The target is a nucleotidyltransferase from Pseudomonadota.

Target sequence: MRPSVAINLKRAAVRELANRFHTANPRIFGSVLHGTDQDGSDLDVLVDALPGTTLFDLGGLQAELEDLLGVRVDVLTPGDLPPKIRDRVLAEAQPV

Starting binder: QLEKLIKLFKESRKFIRRVEKFIKLVPDDDDDDDDDENIKILIRMIRRFREETAEYLLDILRQQ

Backbone model:
């Protein structure tokens, strides 16, 4: 299944999972944003980590999103973006 | 105890994926001026992972 199809079916559940794992503002970027995703493409999800959020929290969110959506998911924060592209990705990312 | 160690290995694989994703996102436009900043971010990611896994291991040892 294309990641774009999978997330459109589950947007509310994605928001709830982000909240449960102490993150905010789940957003999409990458191939799904540009409509170029294929079967086997990753879903790129950008979140804001709340104070105290650990890498284990982010890893848990990633695993639960993969189980929910049935596709590979990368969970990133703004600090996980290379500086050269960060502002553009943040401006273009589409809210879940 | 075994399930907690298995979780640590699973988180280590996710950390490697995070590093690989960062490298993939670095532009390949032949501009090398960013390399010092990108290296600093990678070192910070590694340092954070080291610190959090050390705390996790200490919690496992305390339960023995």
């Amino acid at each position: 299944m294309r990641p774009s199809v999978a997330i459109n079916l589950k947007r509310a559940a994605v928001r709830e999972l982000a909240n449960r794992f102490h993150t905010a503002n789940p957003r999409i970027f990458g191939s799904v944003l540009h409509g170029t995703d294929q079967d086997g493409s990753d879903l790129d999800v950008l979140v804001d980590a709340l104070p105290g959020t650990t890498l284990f929290d982010l890893g848990g969110l990633q695993a639960e999103l993969e189980d929910l959506l049935g596709v590979r998911v990368d969970v990133l924060t703004p600090g996980d973006l290379p500086p050269k592209i960060r502002d553009r990705v943040l401006a273009e990312a589409q809210p879940v | 105890q075994l399930e907690k160690l298995i979780k640590l290995f699973k988180e280590s694989r996710k950390f490697i994926r995070r590093v690989e994703k960062f490298i993939k996102l670095v532009p390949d436009d032949d501009d090398d001026d960013d390399d010092d900043e990108n290296i600093k971010i990678l070192i910070r990611m590694i340092r954070r992972f080291r610190e959090e896994t050390a705390e996790y291991l200490l919690d496992i040892l305390r339960q023995q």

All structures and outcomes here are computed predictions, with no affinity measurements behind them.

## Mutant 1

Problem: What does E37Q, in the binder's second helix, do?

Solution: Predicted affinity holds steady, and the starting design stays. Either side chain only grazes target P83, so the charge seems unimportant.

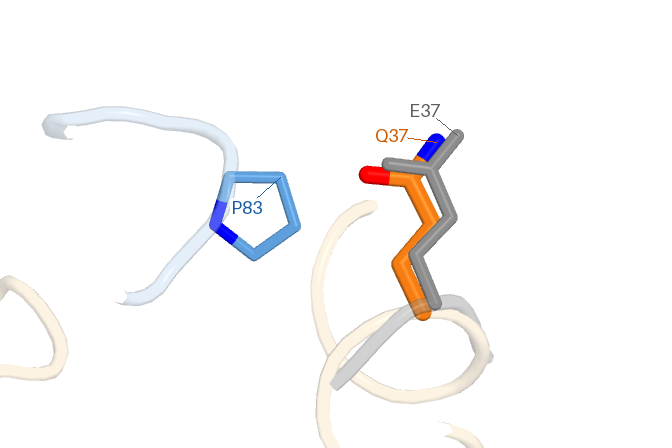
E37Q beside target P83, with the old side chain gray, the new one orange and the target blue. The close-ups each come from a single predicted structure, whose polar contacts are dashed; the text goes by what most predictions agree on, which may be fewer bonds.

## Mutant 2

Problem: How does K14Y, in the first helix, fare?

Solution: It outperforms the start in silico and becomes the best design so far. Lysine touches target G59 and hydrogen-bonds to its backbone. Tyrosine spreads across target L55, L58, G59, Q62 and V75, bonding to the V75 backbone instead. A ring tipped with a hydroxyl plausibly suits this largely nonpolar patch with an accessible backbone.

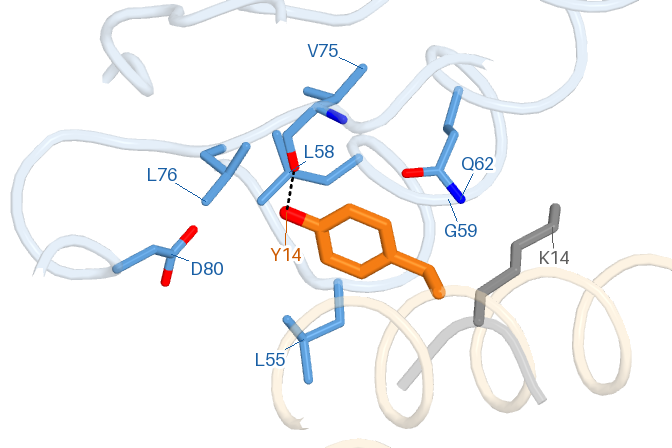
K14Y among target L55, L58, G59, Q62 and V75.

## Mutant 3

Problem: What follows from combining E11F, F22R and D35A?

Solution: A large predicted loss, so none is kept. Binder position 11 still meets target L55 and F56, and position 35 has no lasting contact. Arginine at 22 bonds to the target's D80 backbone but leaves L81 and sits near positive R86. Repulsion may contribute, though no mutation is isolated.

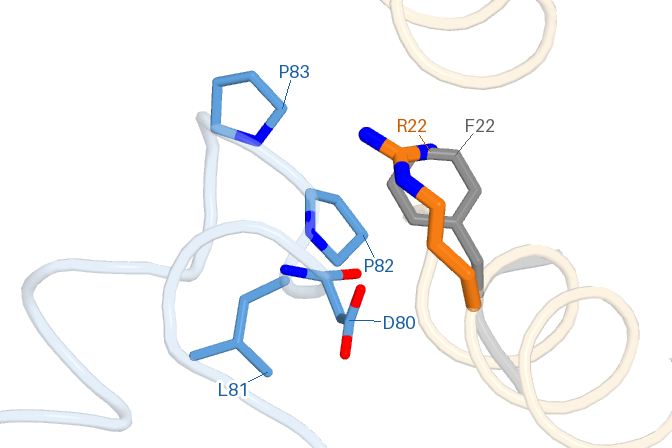
F22R beside target D80, L81, P82 and P83.

## Mutant 4

Problem: How do E11K, K21A and M45Y act together?

Solution: The mutant scores far below the best design so far. Alanine at 21 gives up a salt bridge to target D44 and packing against L76, touching D74 instead. Binder position 45 shifts from target D80 to L55, while 11 keeps its partners. The lost bridge is one possible cause, despite a new one from binder K24 to target D42.

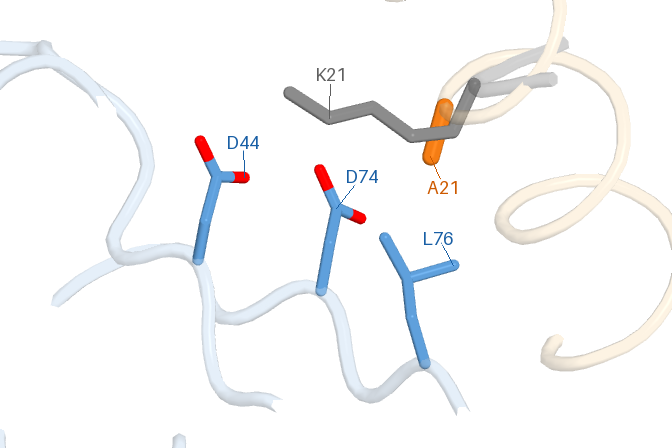
K21A with target D44, D74 and L76.

## Mutant 5

Problem: What happens with R17S, F22R and T53A?

Solution: Predicted affinity decreases sharply, and the binder cannot be placed reliably. Beforehand, its R17 pairs with target E66, its F22 rests on target D80, L81 and P82, and its T53 has no stable partner. F22R again accompanies a loss, but the cause remains uncertain.

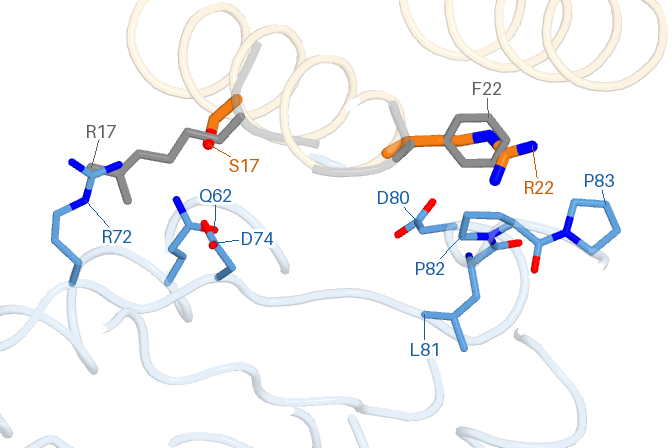
F22R and R17S near target Q62, R72, D74, D80 and P82.

## Mutant 6

Problem: What is the effect of Y56A, in the second helix?

Solution: It underperforms badly in silico. Alanine still touches target F56, but a methyl group probably cannot replace the broad contact between aromatic rings. Binder Y14 also loses its packing against target V75.

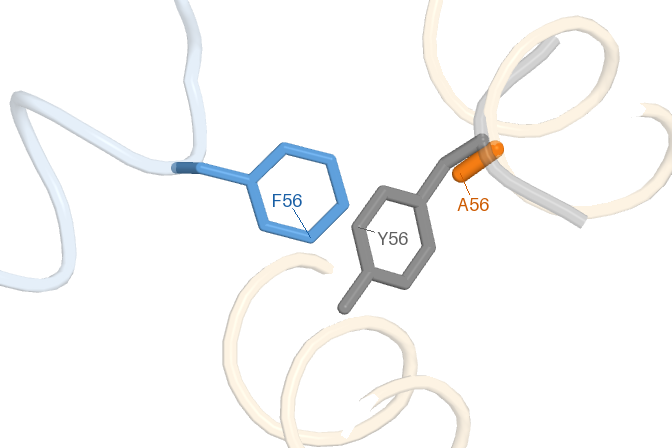
Binder mutation Y56A opposite target F56.

## Mutant 7

Problem: Where do R13F, D29T and E52D leave the design?

Solution: It scores far below the best design so far. Binder positions 13 and 29 have little contact before or after. The shorter aspartate at 52 keeps the hydrogen bond to target L55's backbone but trades packing on L55 for F56. Binder E11 and Y14 also leave L55, so poorer coverage of this leucine may contribute.

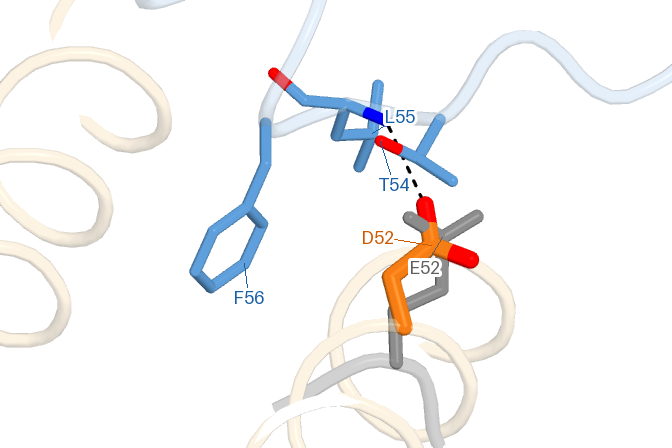
E52D with target T54, L55 and F56.

## Mutant 8

Problem: What does R17T, in the first helix, change?

Solution: Predicted affinity barely moves, and arginine stays. A hydrogen bond to target Q62 replaces the salt bridge to E66 and the bond to V73's backbone. Removing a positive charge beside target R72 may help balance the exchange.

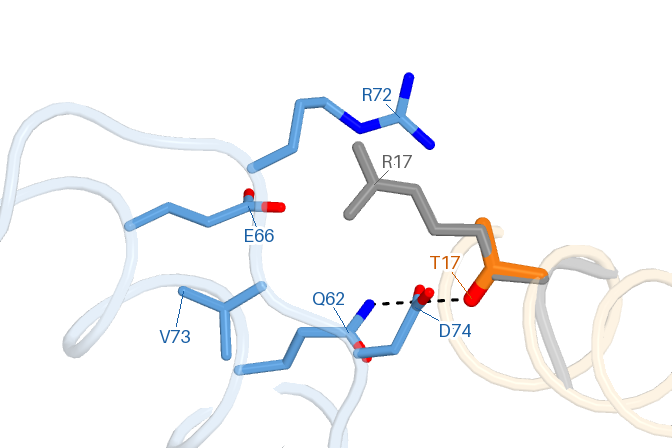
R17T amid target Q62, E66, R72 and V73.

## Mutant 9

Problem: How does D34E, in the second helix, compare?

Solution: It ties in silico and is not adopted. Both acidic side chains lie against target K84, and the extra length apparently adds little.

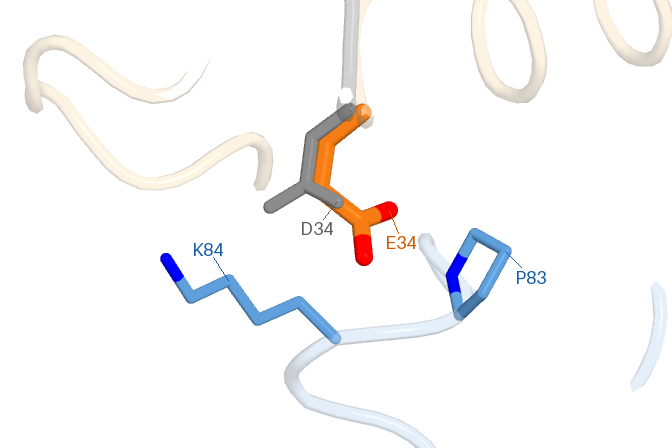
D34E near target P83 and K84.

## Mutant 10

Problem: What comes of K10Q, in the first helix?

Solution: A predicted gain, making this the best design so far. Glutamine rests on target A63 just as lysine does, while binder R18 gains a hydrogen bond to the target's V75 backbone. A neutral side chain may suit the alanine better, but the local contact does not explain the gain.

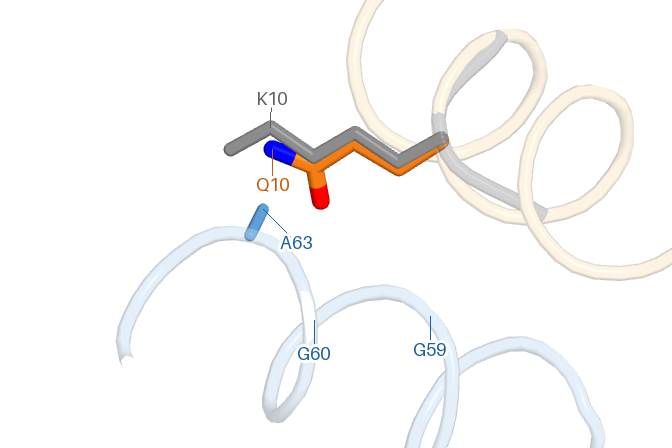
K10Q beside target G59, G60 and A63.

## Mutant 11

Problem: What do E11F, D34H and R48T do together?

Solution: Predicted affinity decreases steeply. Binder position 11 keeps its partners, but histidine at 34 loses a salt bridge to target K84, and threonine at 48 loses a hydrogen bond to target T53's backbone. Binder F49 also leaves target L55. This mutant cannot separate these effects.

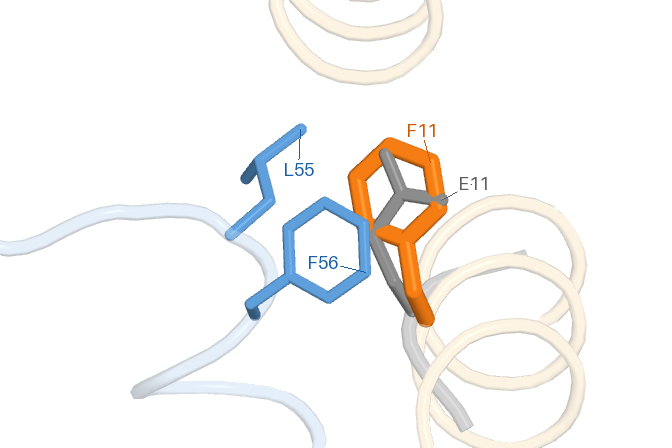
E11F against target L55 and F56.

## Mutant 12

Problem: How does R17T fare with K10Q in place?

Solution: It again scores about level and is not kept. Threonine bonds to target Q62, this time giving up salt bridges to both E66 and D74. Those bridges appear replaceable.

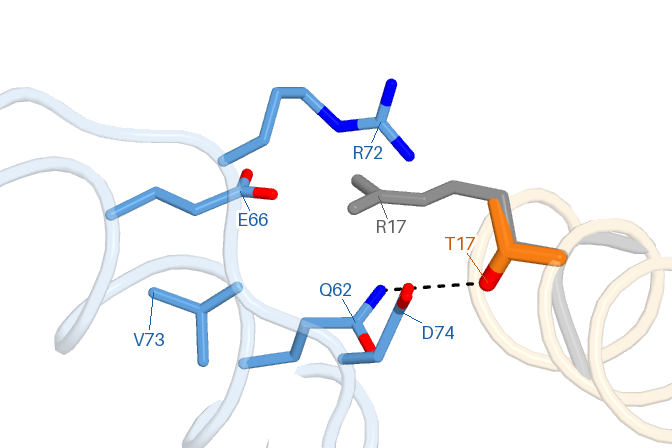
R17T with target Q62, E66, R72 and D74.

## Mutant 13

Problem: What results from K7A, R18L and F22H, all in the first helix?

Solution: Predicted affinity increases, and all three join the best design so far. Alanine at 7 settles against target F56, which lysine only brushes. Leucine at 18 retains contact with target D80 but gives up D74, V75 and L76. Histidine at 22 leaves target L81, stays on P82 and bonds to the D80 backbone. It may offer the hydrogen bond seen with F22R without a full positive charge near target R86, but the credit belongs to the set.

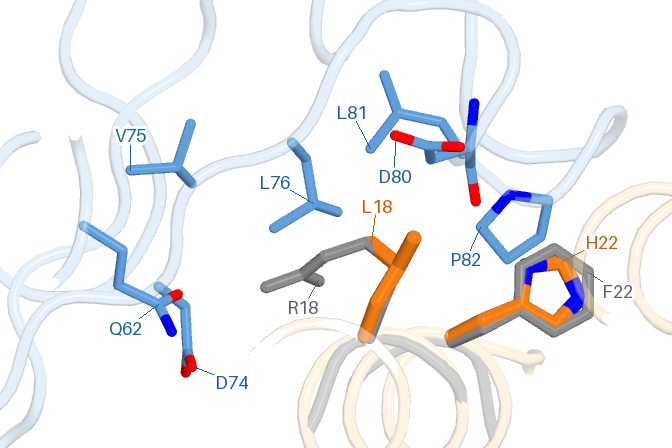
R18L and F22H with target D74, V75, L76, D80 and P82.

## Mutant 14

Problem: What does R48T, in the second helix, do alone?

Solution: There is no clear predicted change, so arginine remains. Threonine preserves packing against target L55 without the hydrogen bond to target T53's backbone, suggesting that this bond is dispensable.

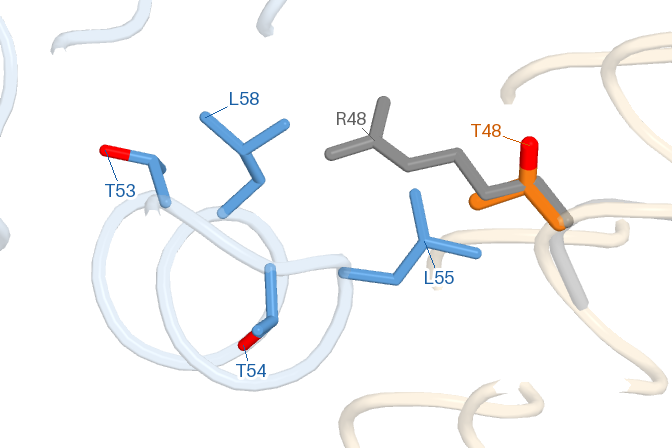
R48T beside target T53, T54, L55 and L58.

## Mutant 15

Problem: How does the design respond to E52Q, in the second helix?

Solution: It underperforms in silico. Glutamine keeps the contact with target T54 and the bond to L55's backbone, though binder A7 leaves target F56. A negative charge may be preferred because L55 begins a helix, where free backbone NH groups favor a carboxylate.

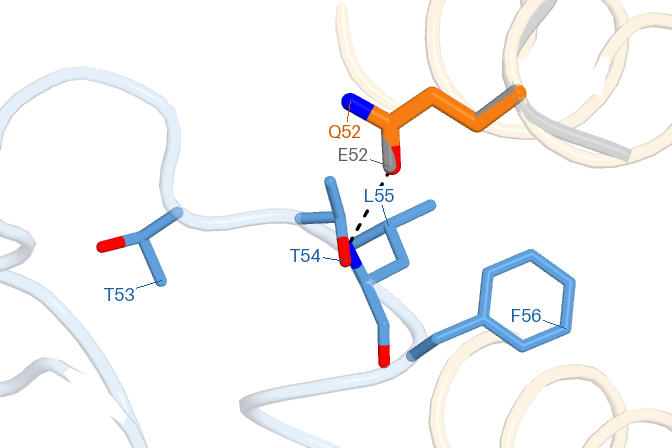
E52Q near target T54, L55 and F56.

## Mutant 16

Problem: What happens when the first helix takes L8K, R17K and L18F?

Solution: The predicted loss is large, with no trustworthy bound arrangement. Before the mutations, binder L8 touches target F56, R17 pairs with target E66 and D74, and L18 meets target D80. Charge beside F56 or bulk near D80 could interfere, but neither is tested alone.

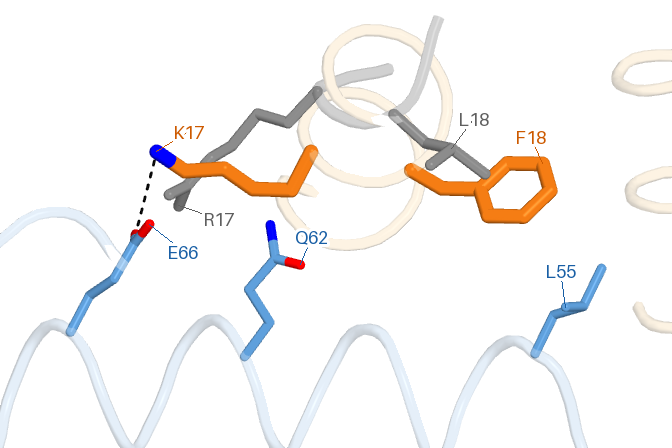
R17K and L18F near target L55, Q62 and E66, with the old binder overlaid on the new pose.

## Mutant 17

Problem: What does the charge reversal R17E do?

Solution: The mutant scores far below the best design so far, and its placement is uncertain. Glutamate would face the acidic target residues E66 and D74, arginine's former partners. Since neutral threonine is tolerated, repulsion is a likelier cause than the missing salt bridges.

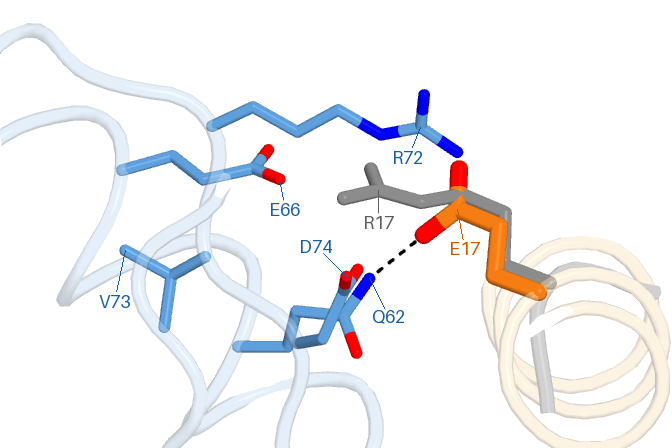
R17E with target E66, R72 and D74.

## Mutant 18

Problem: How does D34H fare by itself?

Solution: Predicted affinity is essentially unchanged, and aspartate stays. Histidine leans on target K84, which aspartate only skims here. With D34H and R48T each neutral alone, suspicion for mutant 11 falls on E11F, although the backgrounds differ and combined effects remain possible.

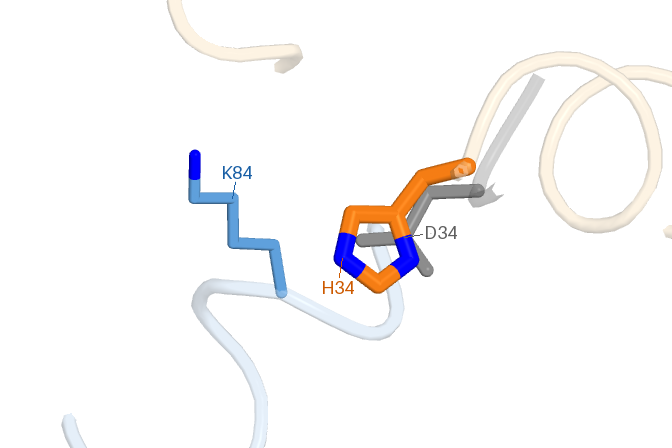
D34H next to target K84.

## Mutant 19

Problem: What is the effect of L25W, at the end of the first helix?

Solution: It brings a large predicted loss. Tryptophan keeps leucine's contacts with target P82 and I85 and adds F29, L76 and L81. However, binder H22 loses its bond to target D80, and binder V26 and P27 leave target P82 and I85, respectively. The bulky ring seems to dislodge its neighbors.

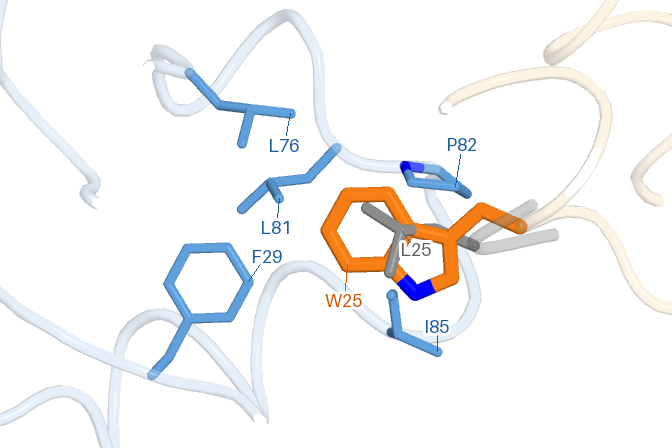
L25W among target F29, L76, L81, P82 and I85.

## The final design

Mutant 13 is the overall best. It carries K7A, K10Q, K14Y, R18L and F22H, far outperforms the start in silico, and has a confidently modelled interface.

Final binder: QLEKLIALFQESRYFIRLVEKHIKLVPDDDDDDDDDENIKILIRMIRRFREETAEYLLDILRQQ

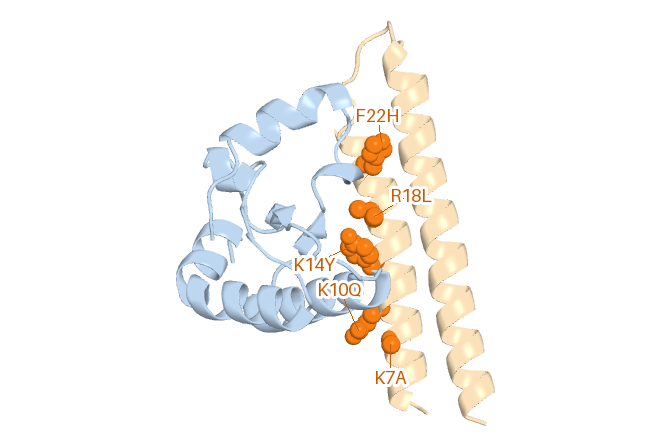
The final complex, with the target pale blue, the binder pale orange and side chains that differ from the start as orange spheres.

## What this target wants

The predictions favor covering the target's nonpolar surface around L55 and F56. On the binder, that means tyrosine at 14, which also reaches the target's V75 backbone, a large ring such as tyrosine at 56, and glutamate at 52. Glutamine is preferred to lysine at binder position 10.

Around target D80, P82 and I85, they favor a medium-sized nonpolar residue, leucine, at binder position 25. Binder H22 and L18 are supported only as a set with A7. Keeping binder K21 opposite target D44 and D74 looks prudent, though it is never changed alone. Binder position 17 accepts arginine or threonine, and 34, 37 and 48 tolerate the single mutations tried.

The predictions argue against glutamate at binder position 17, tryptophan at 25, glutamine at 52 and alanine at 56. On weaker evidence from combined mutations, they also disfavor phenylalanine at 11 and arginine at 22.